Side-chain recognition between a nanobody and a cysteine-rich repeat protein

A protein surface that mixes charged and polar side chains with glycine, alanine and exposed backbone poses an awkward chemical problem. It offers few large hydrophobic groups to bury, and every polar group that a binder covers must be compensated for the water it loses. The site considered here, formed by helices and loops of a cysteine-rich repeat domain protein from Pleurocapsales, is such a surface, and the binder is a nanobody. However plausible they seem, the structures and binding effects described are computed predictions, not measurements.

Target sequence: MKNYLLKFIRLTTLVSVPASLFTITLNFPATAASFGACASSLIDSGITGDQAATACAAALEPKELSACVEKIKNNTAIAGEEALQACYRVRRPAELASCVTSINEQVGGEGKLMALNNCRSSLLPKRYADCVTGLTGSIPNLSGVKAMESCISAETFPPVLFPGQSN

Starting nanobody sequence: QVQLVESGGGLVQPGGSLRLSCVASGFTPDYRNSNWFRQAPGKEREFVAGVYLSTGSTYYADSVKGRFTVSRDDAKNTVYLQMNSLKPEDTGVYYCKRVIRYTREKLWGQGTQVTVSS

Residues are numbered sequentially along each chain, not by an antibody scheme, and belong to the nanobody unless marked as the target's. In the starting model, K97 and K106 of the third complementarity-determining region (CDR3) form salt bridges with target E105. CDR1 hydrogen bonds to the target backbone, while CDR2 lies over target V107, G108 and G109. In the framework, E46 pairs with target K73, and F47 makes a main-chain hydrogen bond with target N74. Each mutant carries one replacement and is compared with the baseline, the best design up to that point.

The replacement R32P, in CDR1, is favored by the calculation and becomes the baseline. Arginine hydrogen bonds to the backbone of target Q106 and L142 and rests against target Q106 and T136. Proline keeps only the packing against target Q106, while Y59 gains contact with target A77. Losing hydrogen bonds is no advantage in itself, so the benefit may come from proline stiffening the loop, or from no longer having to strip water from a charged group.

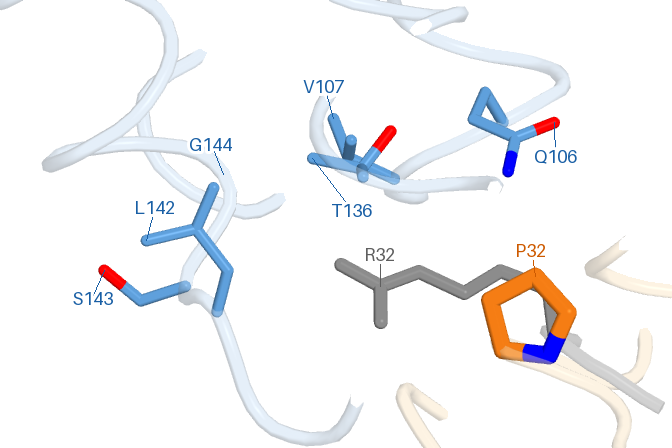
R32P is shown near target Q106, T136 and L142, with the old side chain in gray, the new one in orange and target residues in blue. Dashes in these pictures mark polar contacts in a single prediction; a bond that most other predictions lack is treated as absent in the text.

In CDR3, R101Y is strongly disfavored. The baseline arginine lies against target G137, whereas the tyrosine mutant cannot be placed reliably on the target. A glycine leaves the helix backbone exposed, and a flexible chain may settle against it more easily than a rigid ring.

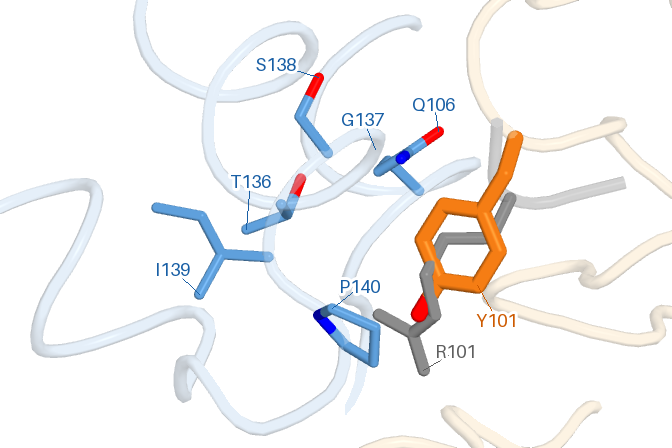
R101Y is shown with target Q106 and the stretch from T136 to P140.

The calculation also strongly disfavors R101H. No dependable binding geometry emerges, so nothing can be said about what succeeds the contact with target G137. Histidine is smaller than tyrosine, which suggests that a smaller ring is no remedy.

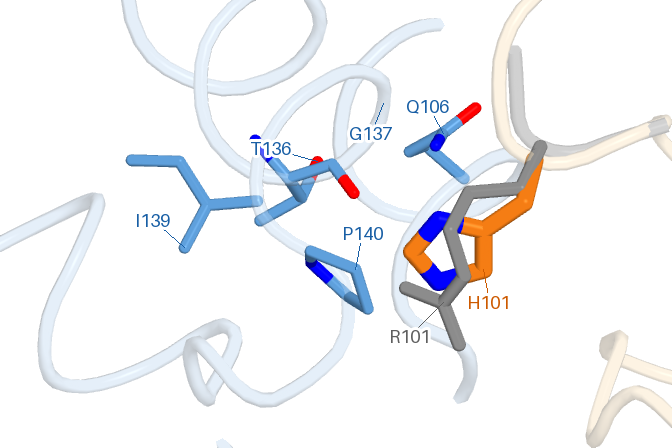
R101H is shown beside target Q106, T136 and G137.

K97Y, at the base of CDR3, is heavily disfavored. Lysine both touches target E105 and forms a salt bridge with it, an ion pair that neutral tyrosine cannot make. The mutant's position on the target is uncertain, so lost charge pairing is a likely cause, but one that cannot be separated from the added bulk.

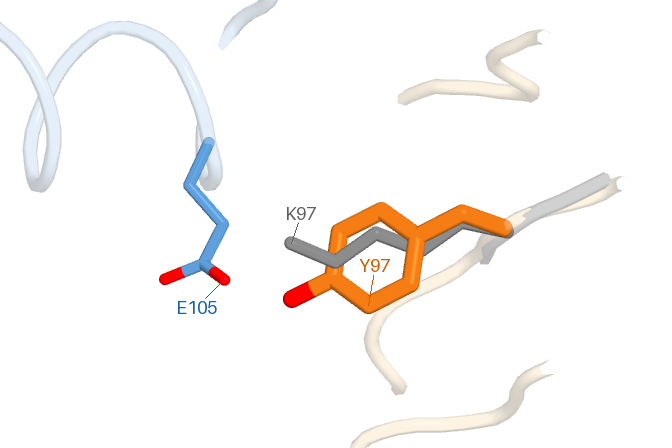
K97Y is shown with target E105, the mutant being laid onto the earlier design's pose.

The V99K mutant, also in CDR3, is disfavored by the calculation. Valine sits against target E105. Lysine keeps that contact and extends to touch and hydrogen bond with target Q106, but forms no salt bridge, and R104 loses its hydrogen bond to target T133. Another positive charge near K97 and K106 may cost more than the new bond returns.

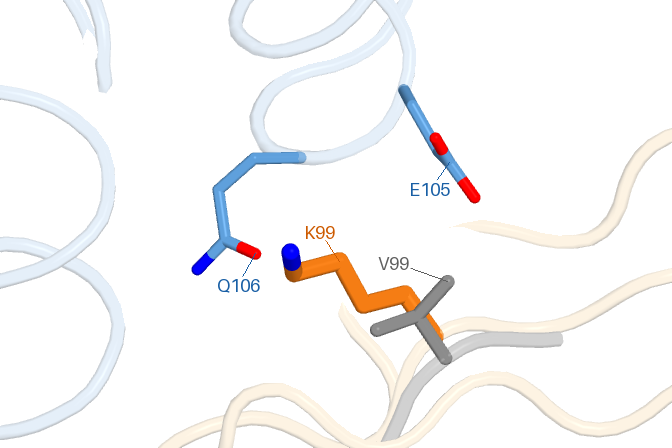
V99K is shown next to target E105 and Q106.

In CDR1, the calculation disfavors N33W. Asparagine hydrogen bonds to the backbone of target E105. Tryptophan bonds to the backbone of target V107 instead and spreads across target V107, G108 and G109. Meanwhile Y59 leaves target A77 and gains a hydrogen bond to the backbone of target E110. The indole may be intruding on a surface that CDR2 already covers.

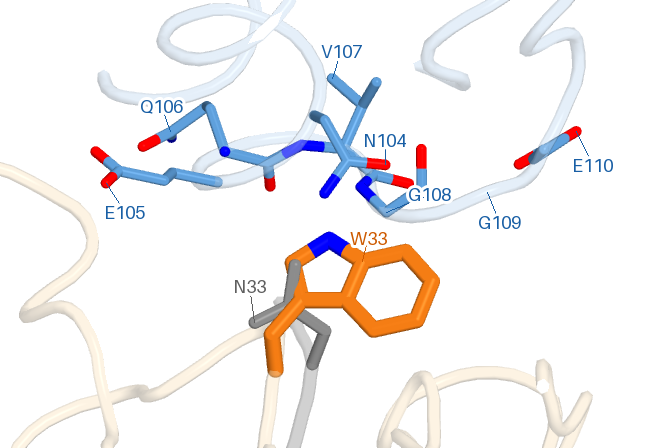
N33W is shown along the target segment from N104 to E110.

Y59M, in CDR2, is disfavored. Tyrosine spans target A77, G108 and G109, while methionine no longer reaches target G109. A new contact between framework F37 and target N75 does not make up the difference. A flat ring plausibly covers consecutive glycines better than a narrow, flexible chain does.

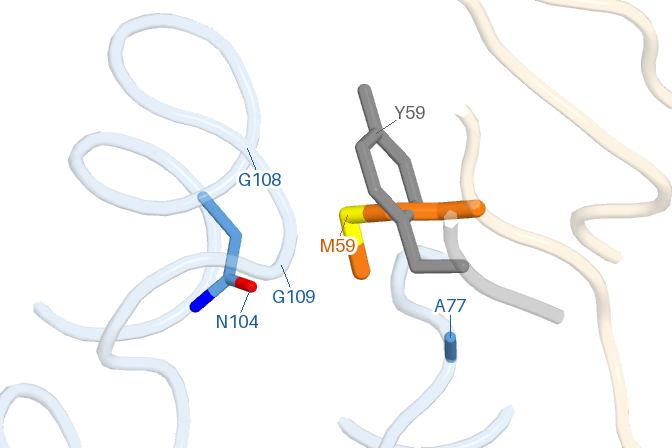
Y59M is shown with target A77, N104, G108 and G109.

The calculation is essentially indifferent to R101N, and the baseline keeps its arginine. Packing against target G137 gives way to a hydrogen bond with target Q106, apparently an even exchange. A positive charge therefore seems dispensable at this position.

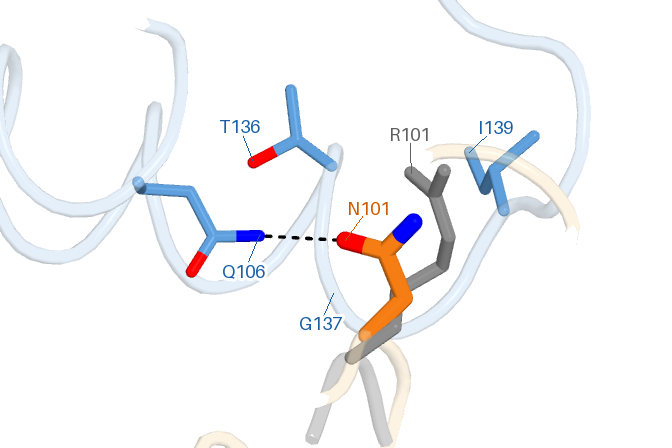
R101N is shown near target Q106, T136, G137 and I139.

T103S, which removes a methyl group from CDR3, is disfavored. Neither threonine nor serine makes lasting contact with the target, so the contacts do not explain the result. The branched threonine may help to shape the loop.

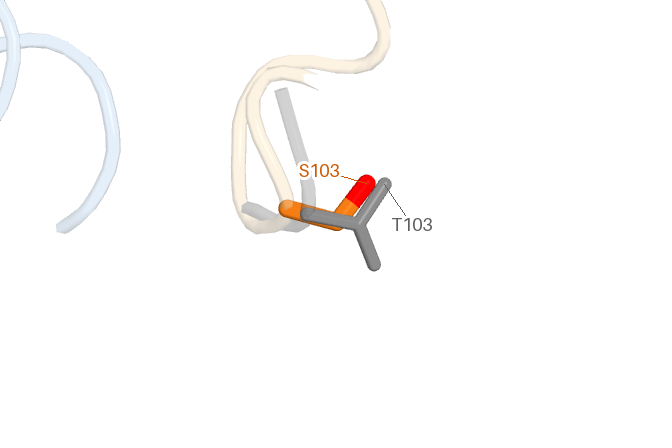
T103S is shown with no target residue close enough to be drawn.

The replacement R101K is disfavored by the calculation. Lysine preserves both the charge and the contact with target G137, and also touches target T136. Charge and packing alone thus appear unable to reproduce what arginine offers, perhaps because its flat guanidinium group fits differently.

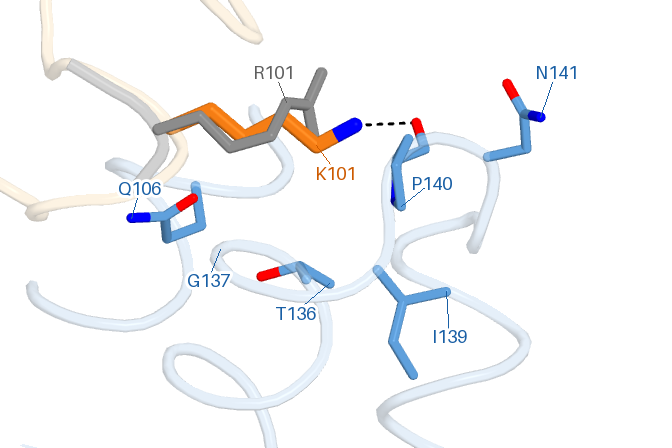
R101K is shown among target Q106, T136, G137 and P140.

R101Q is likewise disfavored. Glutamine gives up the packing against target G137 for a hydrogen bond to the backbone of target T136, and S54 gains one to the backbone of target N141. These bonds do not account for the decline. Since the shorter asparagine is tolerated, the exact placement of the amide may matter.

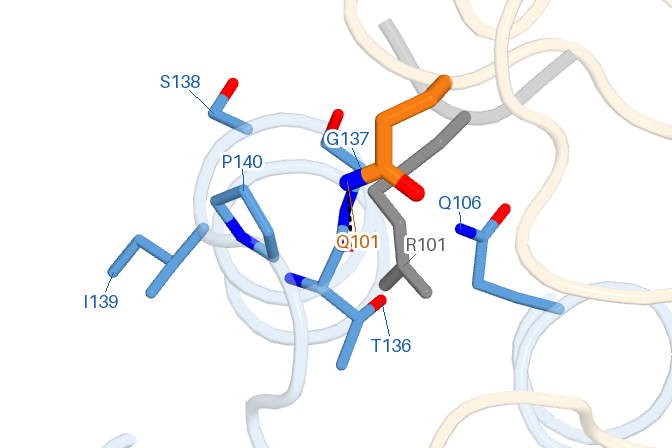
R101Q is shown with target Q106 and residues T136 to P140.

Further along CDR3, the calculation strongly disfavors R104I. The baseline arginine hydrogen bonds to target T133, which an isoleucine side chain cannot do, and the mutant finds no well-defined arrangement on the target. A branched hydrocarbon is probably a poor match for this polar patch.

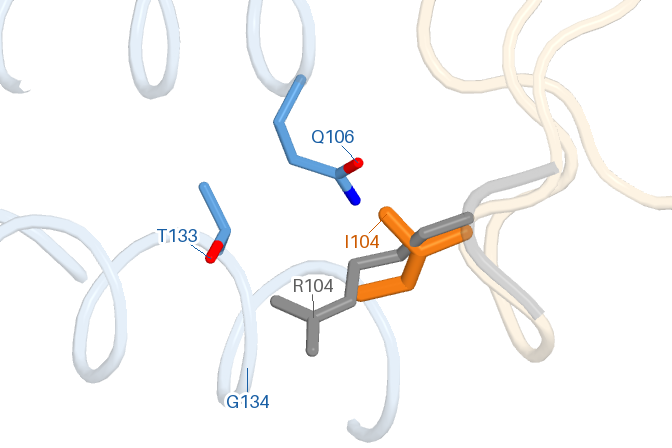
R104I is shown beside target Q106, T133 and G134.

Y102R, in the same loop, is strongly favored and joins R32P in the baseline. Tyrosine only grazes target G137, S138 and P140, and arginine is just as marginal against target G137 and S138. Direct contacts leave so large a gain unexplained. Arginine may be better solvated at the rim of the interface, or may shift the loop's preferred conformation.

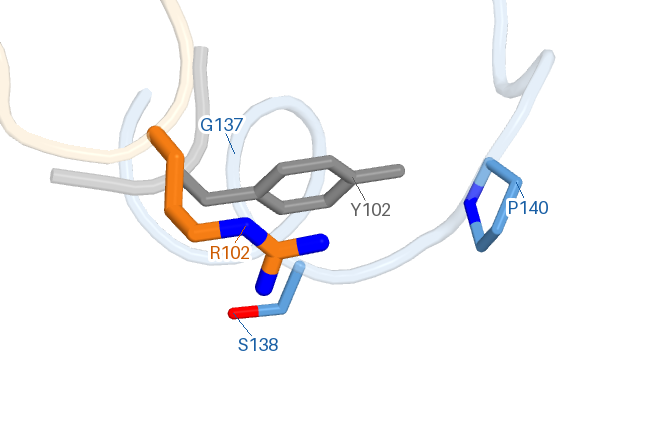
Y102R is shown near target G137, S138 and P140.

Made again on this new baseline, R101Y is strongly disfavored. Here R101 lies against target T136 and uses its own backbone to hydrogen bond with target Q106, whereas tyrosine simply rests on target G137. N33 and Y52 gain contacts with target Q106, but E46 loses its salt bridge to target K73, Y59 leaves target A77, and R104 no longer packs against target T133. Such scattered changes suggest that accommodating the ring shifts the whole nanobody.

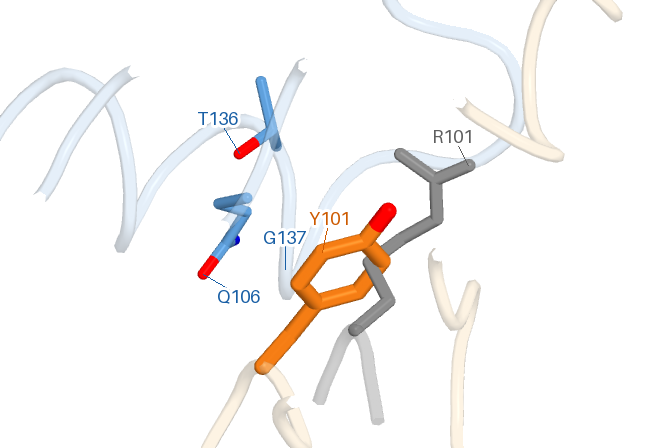
R101Y is shown with target Q106, T136 and G137.

The R104P mutant is disfavored by a wide margin. Arginine touches and hydrogen bonds with target T133, while proline has no persistent partner. Although Y52 gains a hydrogen bond to the backbone of target L142, the R101 backbone loses its bond to target Q106 and Y59 parts from target A77. Proline probably distorts CDR3 as well as removing a polar side chain.

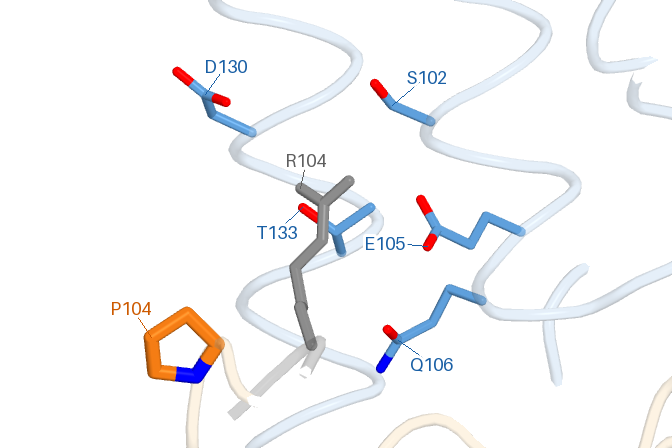
R104P is shown near target Q106, D130 and T133.

R104N is neither favored nor disfavored, so arginine stays. Asparagine abandons target T133 but hydrogen bonds to target Q106. Taken with the isoleucine and proline mutants, this suggests that the position needs a polar side chain more than it needs a charge or one particular partner.

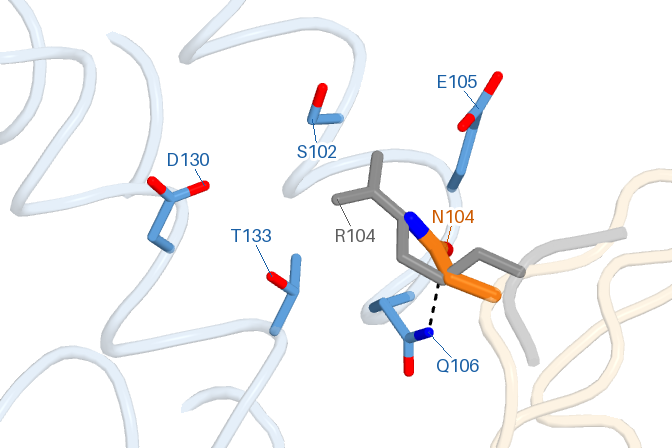
R104N is shown among target S102, Q106, D130 and T133.

In CDR2, the calculation favors Y52V, which is carried into the baseline. Tyrosine presses against target V107, whereas valine merely brushes target V107 and G108. At the same time N33 gains a hydrogen bond to the backbone of target Q106. The smaller side chain may let neighboring CDR1 settle more closely onto the target.

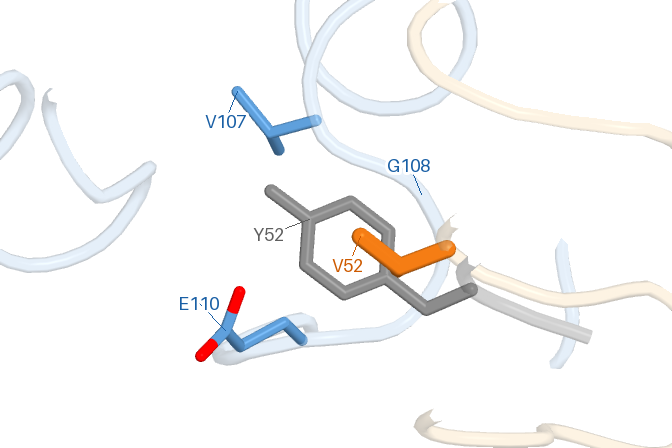
Y52V is shown next to target V107, G108 and E110.

Y59K is disfavored by the calculation and is not kept. The ring's packing over target A77, G108 and G109 dwindles to glancing contact with these residues and target N104. N33 loses its bond to the target Q106 backbone, and K106 its packing against target E105. R101 gains contact with target T136, and K65 is no longer close to the like-charged target K112, but these changes do not compensate. As with methionine, a flexible chain seems a poor substitute for the ring.

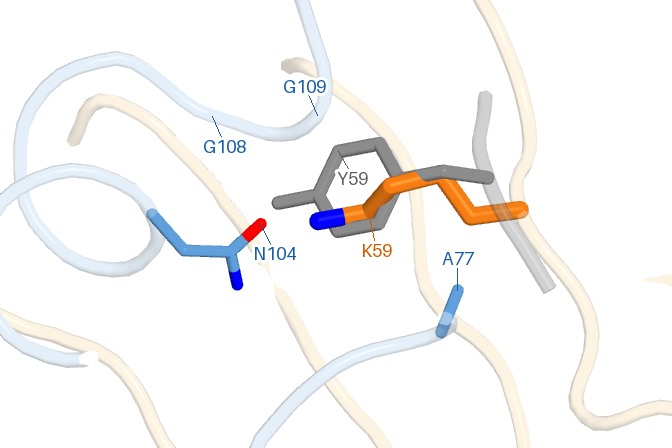
Y59K is shown with target A77, N104, G108 and G109.

The best design of the series combines R32P, Y52V and Y102R. The calculation strongly favors it over the starting nanobody, and its interface is predicted with confidence.

Final nanobody sequence: QVQLVESGGGLVQPGGSLRLSCVASGFTPDYPNSNWFRQAPGKEREFVAGVVLSTGSTYYADSVKGRFTVSRDDAKNTVYLQMNSLKPEDTGVYYCKRVIRRTREKLWGQGTQVTVSS

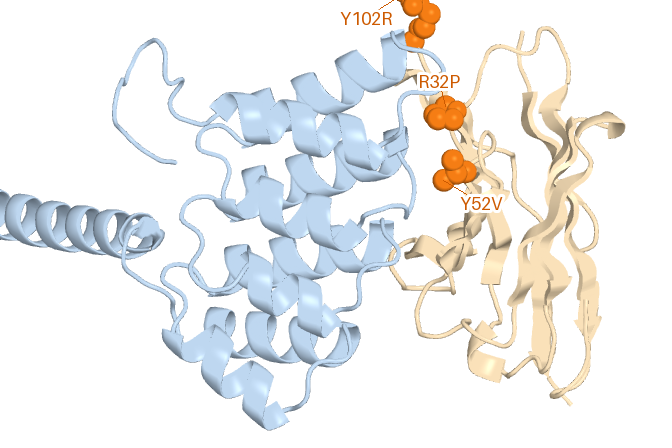
The whole final complex is shown with the target in pale blue, the nanobody in pale orange and the side chains that differ from the start as orange spheres.

For this target, the predictions favor a binder organized around target E105 and Q106. K97 and K106 supply positive partners for the glutamate, with a compact V99 alongside, while P32 rests on target Q106 and the small amide of N33 bonds to the target backbone. The aromatic Y59 covers target A77, G108 and G109. Framework F37, E46 and F47 extend the modelled interface over target K73 to A77, although no mutant tests them. Nor does any replace E44 or K65, which remain near the like charges of target E70 and K112.

Around this core, the predictions favor valine over tyrosine at nanobody position 52, arginine over tyrosine at 102 and threonine over serine at 103, and they accept arginine or asparagine at either 101 or 104. They argue against rings, lysine or glutamine at 101, isoleucine or proline at 104, tyrosine at 97, an extra lysine at 99, a bulky indole at 33 and flexible chains at 59. Added contacts alone do not improve predicted binding here, and each retained replacement touches the target no more than the residue it succeeds.